How does a small protein grip a surface that is partly oily and partly polar? This site on a PilZ domain-containing protein from Myxococcota mixes nonpolar side chains with charged and hydrogen-bonding groups, largely along strands and loops. A binder has to cover the nonpolar parts while leaving each polar group either a partner or access to water.

Target sequence: MTDARFHPRLRIHAHADIIGSEVVLARPLDDLSLGGCKFVGPAWEEAGQQVALVLSFPALSASLPLTGMVVRGGDEDMAIRFVHITDEQKGALRKHILDSQEAAGA

The starting design, a helical minibinder of 91 residues: SNLLDKIDSAGLSSRNLKILIIVTAFFLREKAGNPEKGLTADDFRERAGDAVKREKVTSPELIEIFDIAADMNMKEQKEVIARALAVLNAQ

All structures and binding effects described here are computed, and none has been measured. Mutations always refer to the binder.

Problem: Candidate 1 puts Asn89→Arg into helix 5 of the starting design. What does this do?

Solution: Predicted affinity is lower. A short, neutral amide becomes a long, positively charged side chain. Neither this candidate nor the starting design can be placed reliably on the target, so no contact explains the difference. The starting design remains the best design so far.

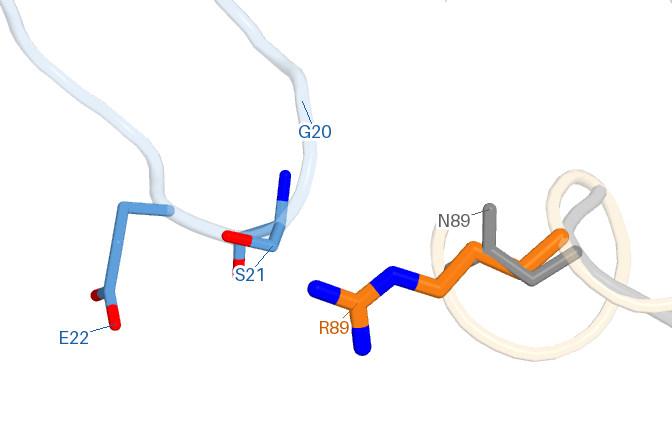
Asn89→Arg is shown near target Gly20, Ser21 and Glu22, with the old side chain gray, the new one orange and target residues blue. Here and below, any dashes link polar atoms that lie close in one sampled model; the text follows the consensus of the predictions, so the two can differ.

Problem: How does candidate 2, with Leu85→Asp in helix 5, compare with the starting design?

Solution: Its predicted affinity is lower. Aspartate offers less nonpolar surface than leucine and is less at home in a helix. Either could matter, but the binding geometry is too uncertain to tell.

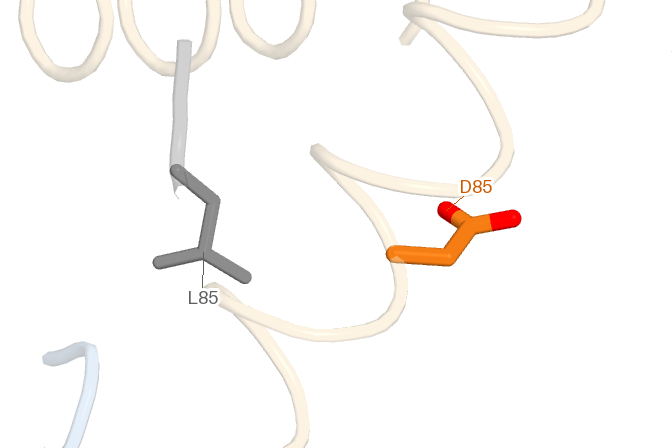
Leu85→Asp is shown with no target residue close enough to be drawn.

Problem: Candidate 3 combines Ala25→Lys + Phe26→Val + Lys78→Arg, the first two in helix 2 and the last in helix 5. How does it fare?

Solution: The combination lowers predicted affinity. It adds a positive charge, removes an aromatic ring and reshapes an existing charge. With no dependable model of the complex, these effects cannot be separated.

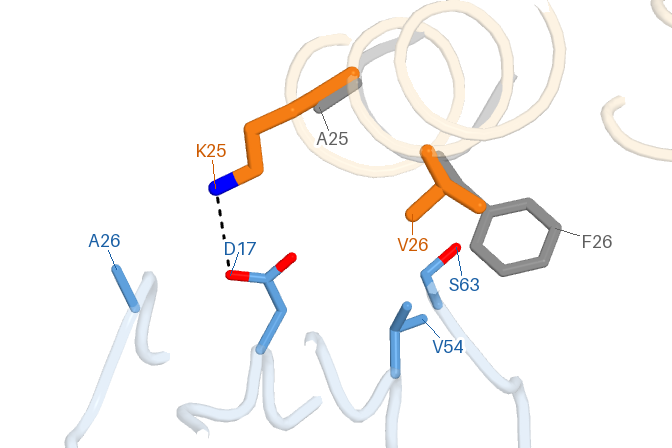
Ala25→Lys + Phe26→Val is shown with target Asp17, Ala26, Val54 and Ser63.

Problem: What follows from Arg29→Glu + Lys78→Arg + Leu85→His in candidate 4?

Solution: Predicted affinity is lower than for the starting design. A charge on helix 2 is reversed, while helix 5 keeps its positive charge at 78 and trades a leucine for a more polar ring. The binder's placement is unresolved, and no single mutation can be blamed.

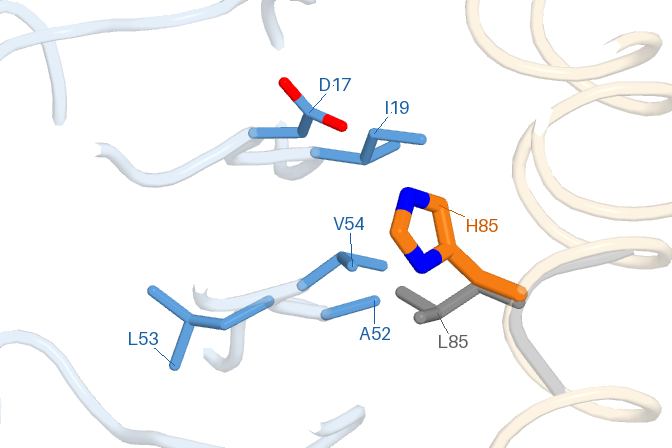
Leu85→His is shown with target Asp17, Ile19, Ala52 and Val54.

Problem: Candidate 5 carries Asn89→His. How does histidine do near the end of helix 5?

Solution: It gives lower predicted affinity. Like asparagine, histidine can donate and accept hydrogen bonds, but from a bulkier, rigid group. Size may matter for both histidine and arginine here, although no trustworthy contacts are available to check that inference.

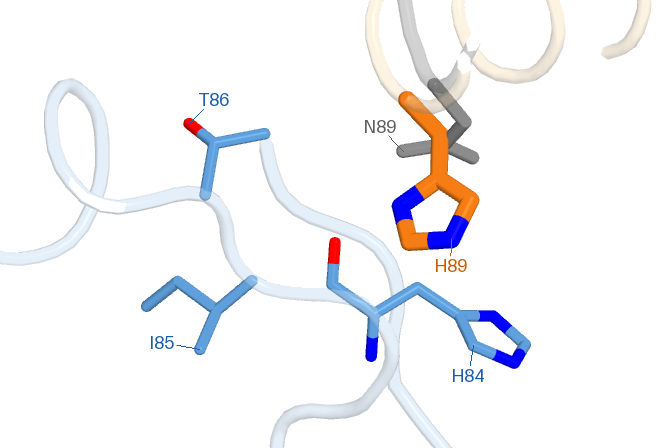
Asn89→His is shown with target His84, Ile85 and Thr86.

Problem: What happens in candidate 6, with Lys78→Tyr in helix 5?

Solution: Predicted affinity is lower. A flexible chain ending in a positive charge gives way to a neutral aromatic ring. How either version meets the target is unclear, so the cause stays open.

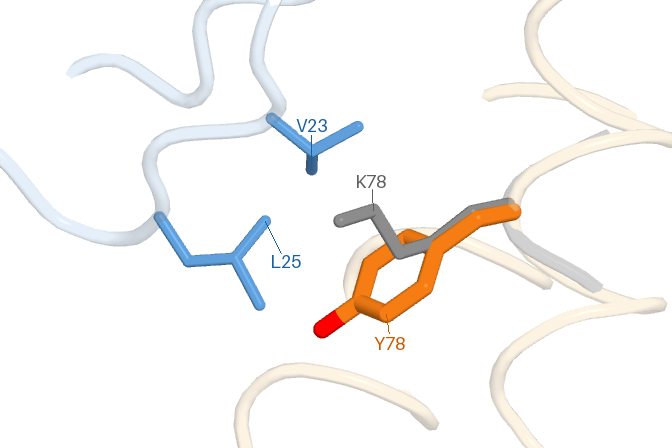
Lys78→Tyr is shown with target Val23 and Leu25.

Problem: Candidate 7 alters helices 2 and 5 through Ile22→Arg + Ala25→Met + Lys78→Tyr. What is the result?

Solution: This set has lower predicted affinity than the starting design, and no well-defined binding mode. The tyrosine is unfavorable alone, but that does not reveal what the new charge at 22 or the longer side chain at 25 contributes.

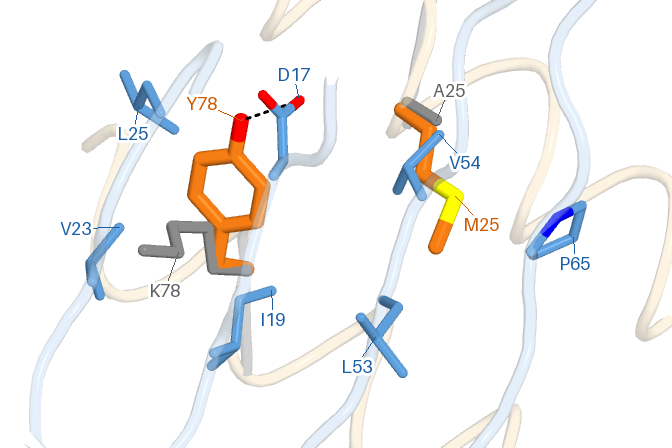
Ala25→Met + Lys78→Tyr is shown with target Ile19, Val23, Leu25, Val54 and Pro65.

Problem: How does helix 2 take Leu28→Lys in candidate 8?

Solution: Predicted affinity comes out lower. Lysine puts a charge where there was only hydrocarbon, which would be costly if the position were buried. That is conjecture, since the complex remains poorly defined.

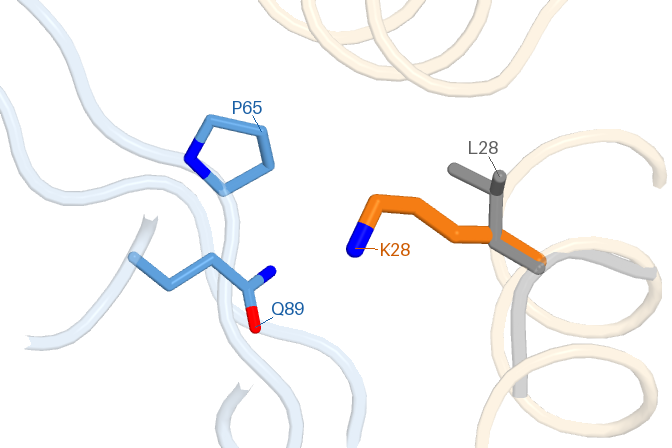
Leu28→Lys is shown with target Pro65 and Gln89.

Problem: Candidate 9 makes the mutation Asn89→Tyr. Which way does the prediction move?

Solution: It moves toward lower affinity, again with no reliable placement. Arginine, histidine and tyrosine differ in chemistry, yet all are larger than asparagine and all do worse. This suggests that a compact side chain suits position 89.

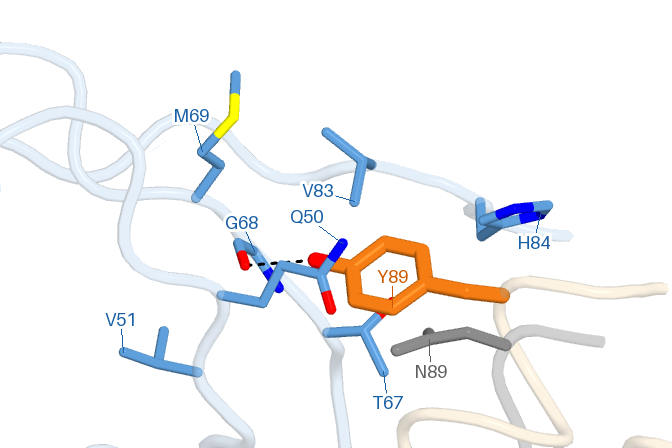
Asn89→Tyr is shown with target Gln50, Thr67, Met69 and His84.

Problem: What does Ile81→Tyr in helix 5 do for candidate 10?

Solution: It lowers predicted affinity. A large ring tipped with a hydroxyl may fit poorly in the space that isoleucine occupies, but the model offers no firm contacts to confirm this.

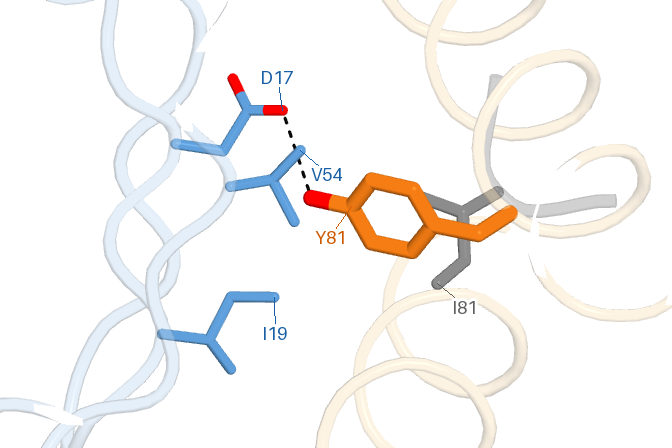
Ile81→Tyr is shown with target Asp17, Ile19 and Val54.

Problem: Candidate 11 carries Leu85→Ser. How does a small, neutral, polar residue perform here?

Solution: Predicted affinity is lower, and the binder's position is still uncertain. Serine and aspartate both fall short of leucine, which points to lost nonpolar bulk or helix stability more than to charge alone. The starting design is still the best design so far.

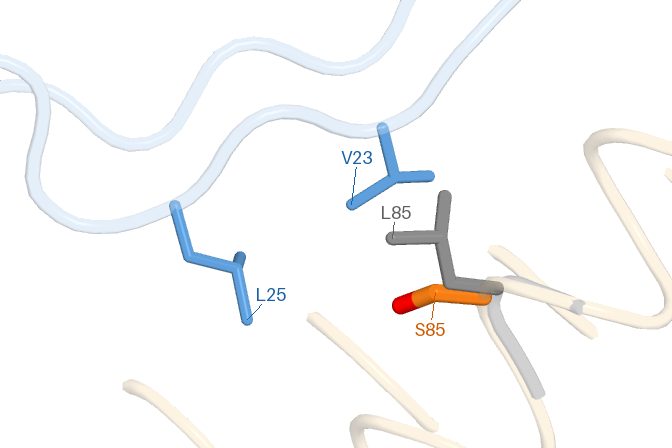
Leu85→Ser is shown with target Val23 and Leu25.

Problem: What is the effect of Gly33→Glu in helix 2 of candidate 12?

Solution: Predicted affinity is higher, and the binder now takes up a credible position on the target. Where glycine has no side chain, Glu33 just grazes target Leu25. Its methylene groups may cover a little of that leucine, but so light a contact does not fully explain the gain. Candidate 12 becomes the best design so far, and Glu33 is carried forward.

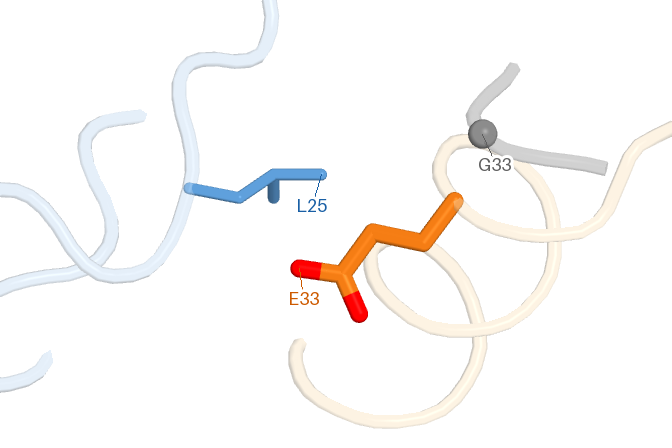
Gly33→Glu is shown with target Leu25.

Problem: Candidate 13 adds Val52→Leu + Glu61→Ser + Leu85→Met, in helices 3, 4 and 5 respectively. How does it compare with candidate 12?

Solution: It has lower predicted affinity. Binder positions 52 and 61 make no lasting contact with the target before or after. Met85 rests against target Ala52, Pro65 and Leu66, just as Leu85 does, so the contacts do not explain the decline. Methionine's greater flexibility or a change within the binder's own fold could be responsible.

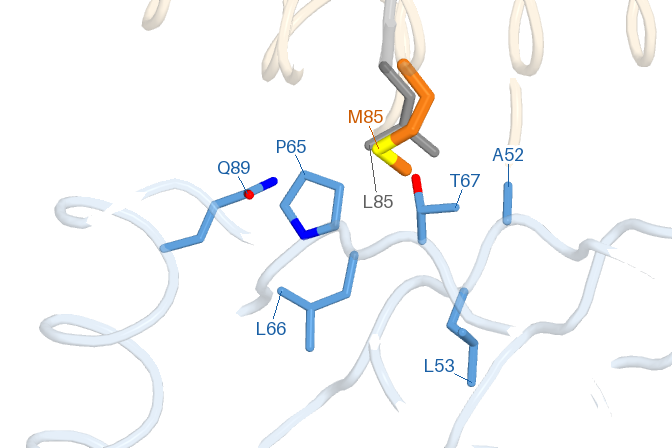
Leu85→Met is shown with target Ala52, Pro65, Leu66 and Thr67.

Problem: How does candidate 14 fare with Ile21→Tyr in helix 2?

Solution: Predicted affinity is much lower. In the best design so far, Ile21 lies against the nonpolar ring of target Pro65. With tyrosine, the binder no longer has a reliable placement. The larger, stiffer side chain probably crowds a spot where isoleucine fits.

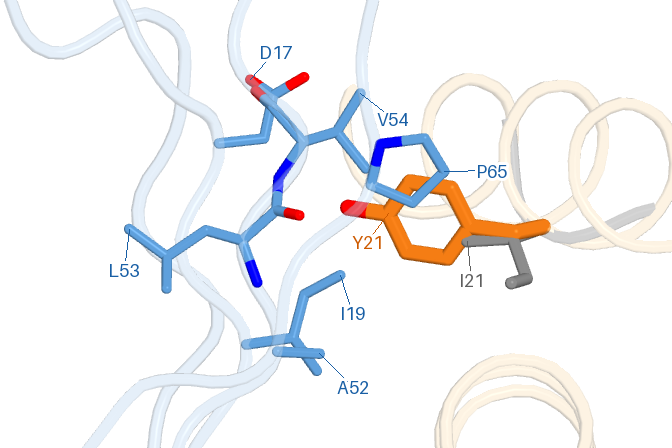
Ile21→Tyr is overlaid on the earlier design's pose, with target Ile19, Ala52, Val54 and Pro65.

Problem: Candidate 15 brings together Glu33→Arg + Lys78→Asn + Leu85→Met. What comes of it?

Solution: The result is far lower predicted affinity and the loss of a defined binding mode. Beforehand, binder Lys78 lies along target Ile19 and Val23 and hydrogen bonds to the backbone of target Gly20 and Ser21. Asparagine may be too short to do both jobs. However, the charge beside target Leu25 is also reversed, and the side chain on target Ala52, Pro65 and Leu66 changes too, so the cause cannot be isolated.

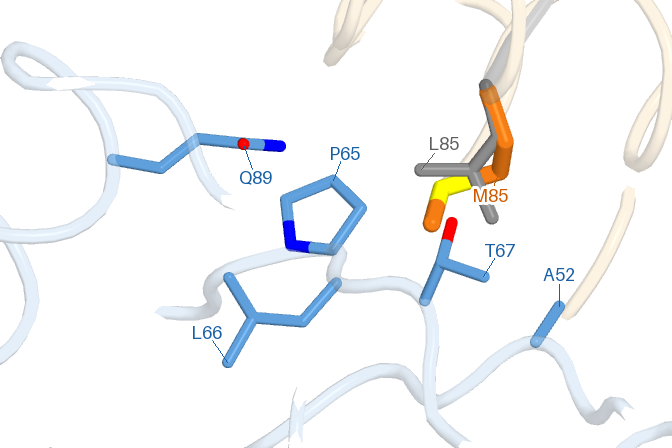
Leu85→Met is overlaid on the earlier design's pose, with target Ala52, Pro65 and Leu66.

Problem: Where does Phe26→Thr + Lys78→Asp + Ile81→Val leave candidate 16?

Solution: Its predicted affinity is much lower than that of candidate 12, and its placement becomes uncertain. Before the change, binder Phe26 brushes target Asp17, Val54, Ser56 and Ser63, while Ile81 only just reaches target Ala52. All three side chains shrink. Aspartate at 78 is a plausible culprit, lacking lysine's reach and hydrogen-bond donor, but it is not tested alone.

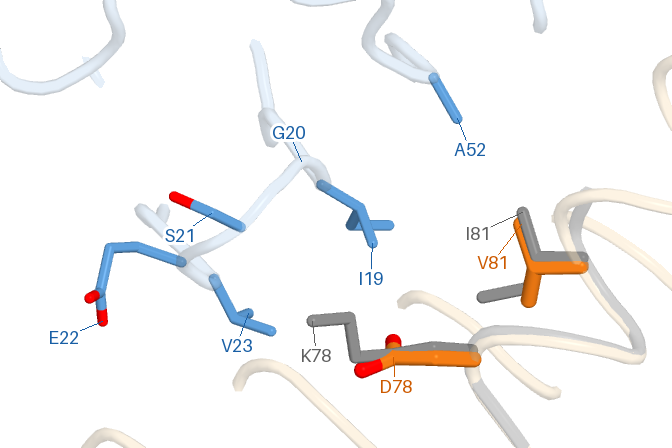
Lys78→Asp + Ile81→Val is overlaid on the earlier design's pose, with target Ile19, Gly20, Ser21, Val23 and Ala52.

Problem: Candidate 17 places Leu88→Arg in helix 5. What is the outcome?

Solution: Predicted affinity is far lower. Binder Leu88 makes only glancing contact with target Thr86 and Gln89, yet the arginine version has no dependable binding geometry. Those faint contacts do not account for so large an effect. Leucine may instead help hold the binder's own helices together.

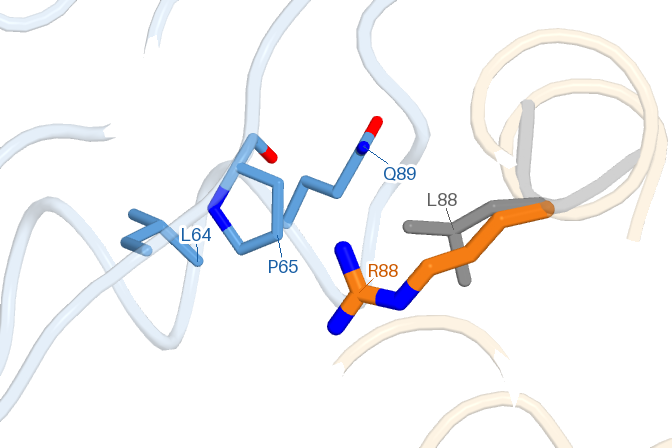
Leu88→Arg is overlaid on the earlier design's pose, with target Leu64, Pro65 and Gln89.

Problem: Candidate 18 changes helices 2 and 5 with Lys18→Ser + Leu28→Met + Ile81→Val. How does it stand against candidate 12?

Solution: Predicted affinity is much higher. Met28 settles against target Ile19, whereas Leu28 has no consistent target contact. Ser18 keeps the contact that lysine makes with target Pro65. Val81 lightly touches target Ala52, as isoleucine does, and now Ile19 as well. Meanwhile, binder Lys78 gives up its packing on target Val23 and its hydrogen bond to the backbone of target Ser21.

Methionine's longer, unbranched chain may reach nonpolar surface that leucine cannot, but the gain belongs to the three mutations as a set. All are carried forward in the new best design so far.

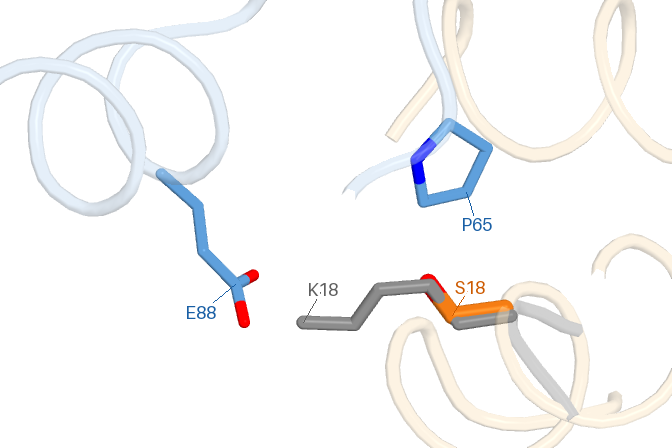
Lys18→Ser is shown with target Pro65 and Glu88.

Problem: Candidate 19 adds Ala82→Phe in helix 5. How does it compare with candidate 18?

Solution: Its predicted affinity is higher. Ala82 makes no persistent contact with the target, while Phe82 lies against target Ile19, Val51 and Ala52. The ring probably shields from water a nonpolar strand surface that a methyl group cannot reach. This appears to outweigh the contact that binder Leu85 loses with target Thr67, and the mutation is kept.

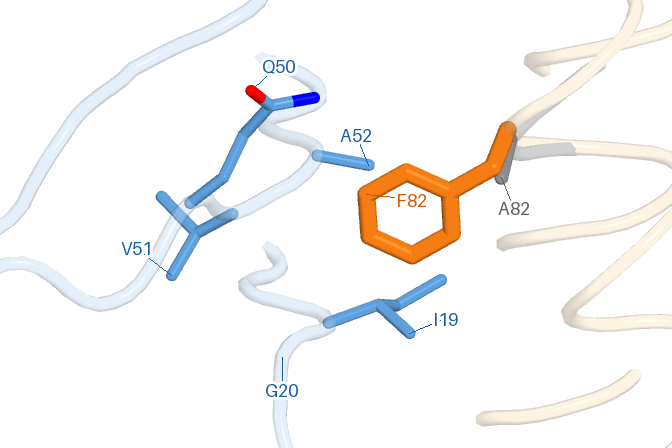
Ala82→Phe is shown with target Ile19, Gly20, Gln50, Val51 and Ala52.

Candidate 19 ranks best overall, with much higher predicted affinity than the starting design and a confidently modelled interface. It carries Lys18→Ser + Leu28→Met + Gly33→Glu + Ile81→Val + Ala82→Phe.

Its sequence: SNLLDKIDSAGLSSRNLSILIIVTAFFMREKAENPEKGLTADDFRERAGDAVKREKVTSPELIEIFDIAADMNMKEQKEVVFRALAVLNAQ

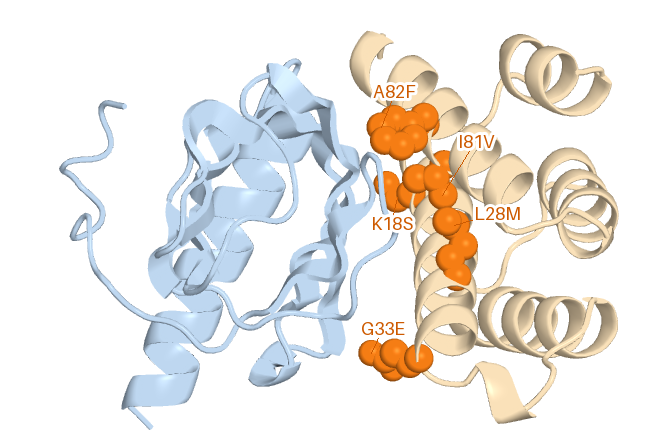
The whole final complex is shown with the target pale blue, the binder pale orange and the side chains that differ from the start as orange spheres.

What, then, does this target want from a binder? The predictions favor nonpolar side chains, presented by helices 2 and 5, that cover the surface around target Ile19, Ala52 and Pro65. On helix 5, that means an aromatic ring at 82 and leucine at 85. On helix 2, flexible Met28 reaches target Ile19 and Val23, while Ile21 and Ile22 join the small Ser18 around target Pro65. Binder Phe26 extends the cover to target Asp17 and Val54, and binder Met74 to target Val23.

Polar groups complete the modelled interface. Binder Lys78 packs against target Ile19 and hydrogen bonds to the backbone of target Gly20. Binder Arg29 forms a salt bridge with target Asp17 and, like Glu33, leans on target Leu25. The binder's compact Asn89 hydrogen bonds to target Thr67 and Gln89, and its Ser14 to target Glu88. Several of these roles, including those at 14, 22, 26, 29 and 74, rest on the model without a test by single mutation.

The predictions disfavor tyrosine at 21, 78 or 81, lysine at 28, arginine at 88, small polar residues at 85 and larger replacements for asparagine at 89. They favor added bulk where it can reach uncovered nonpolar surface, as at 82, with the side chains that already fit left in place.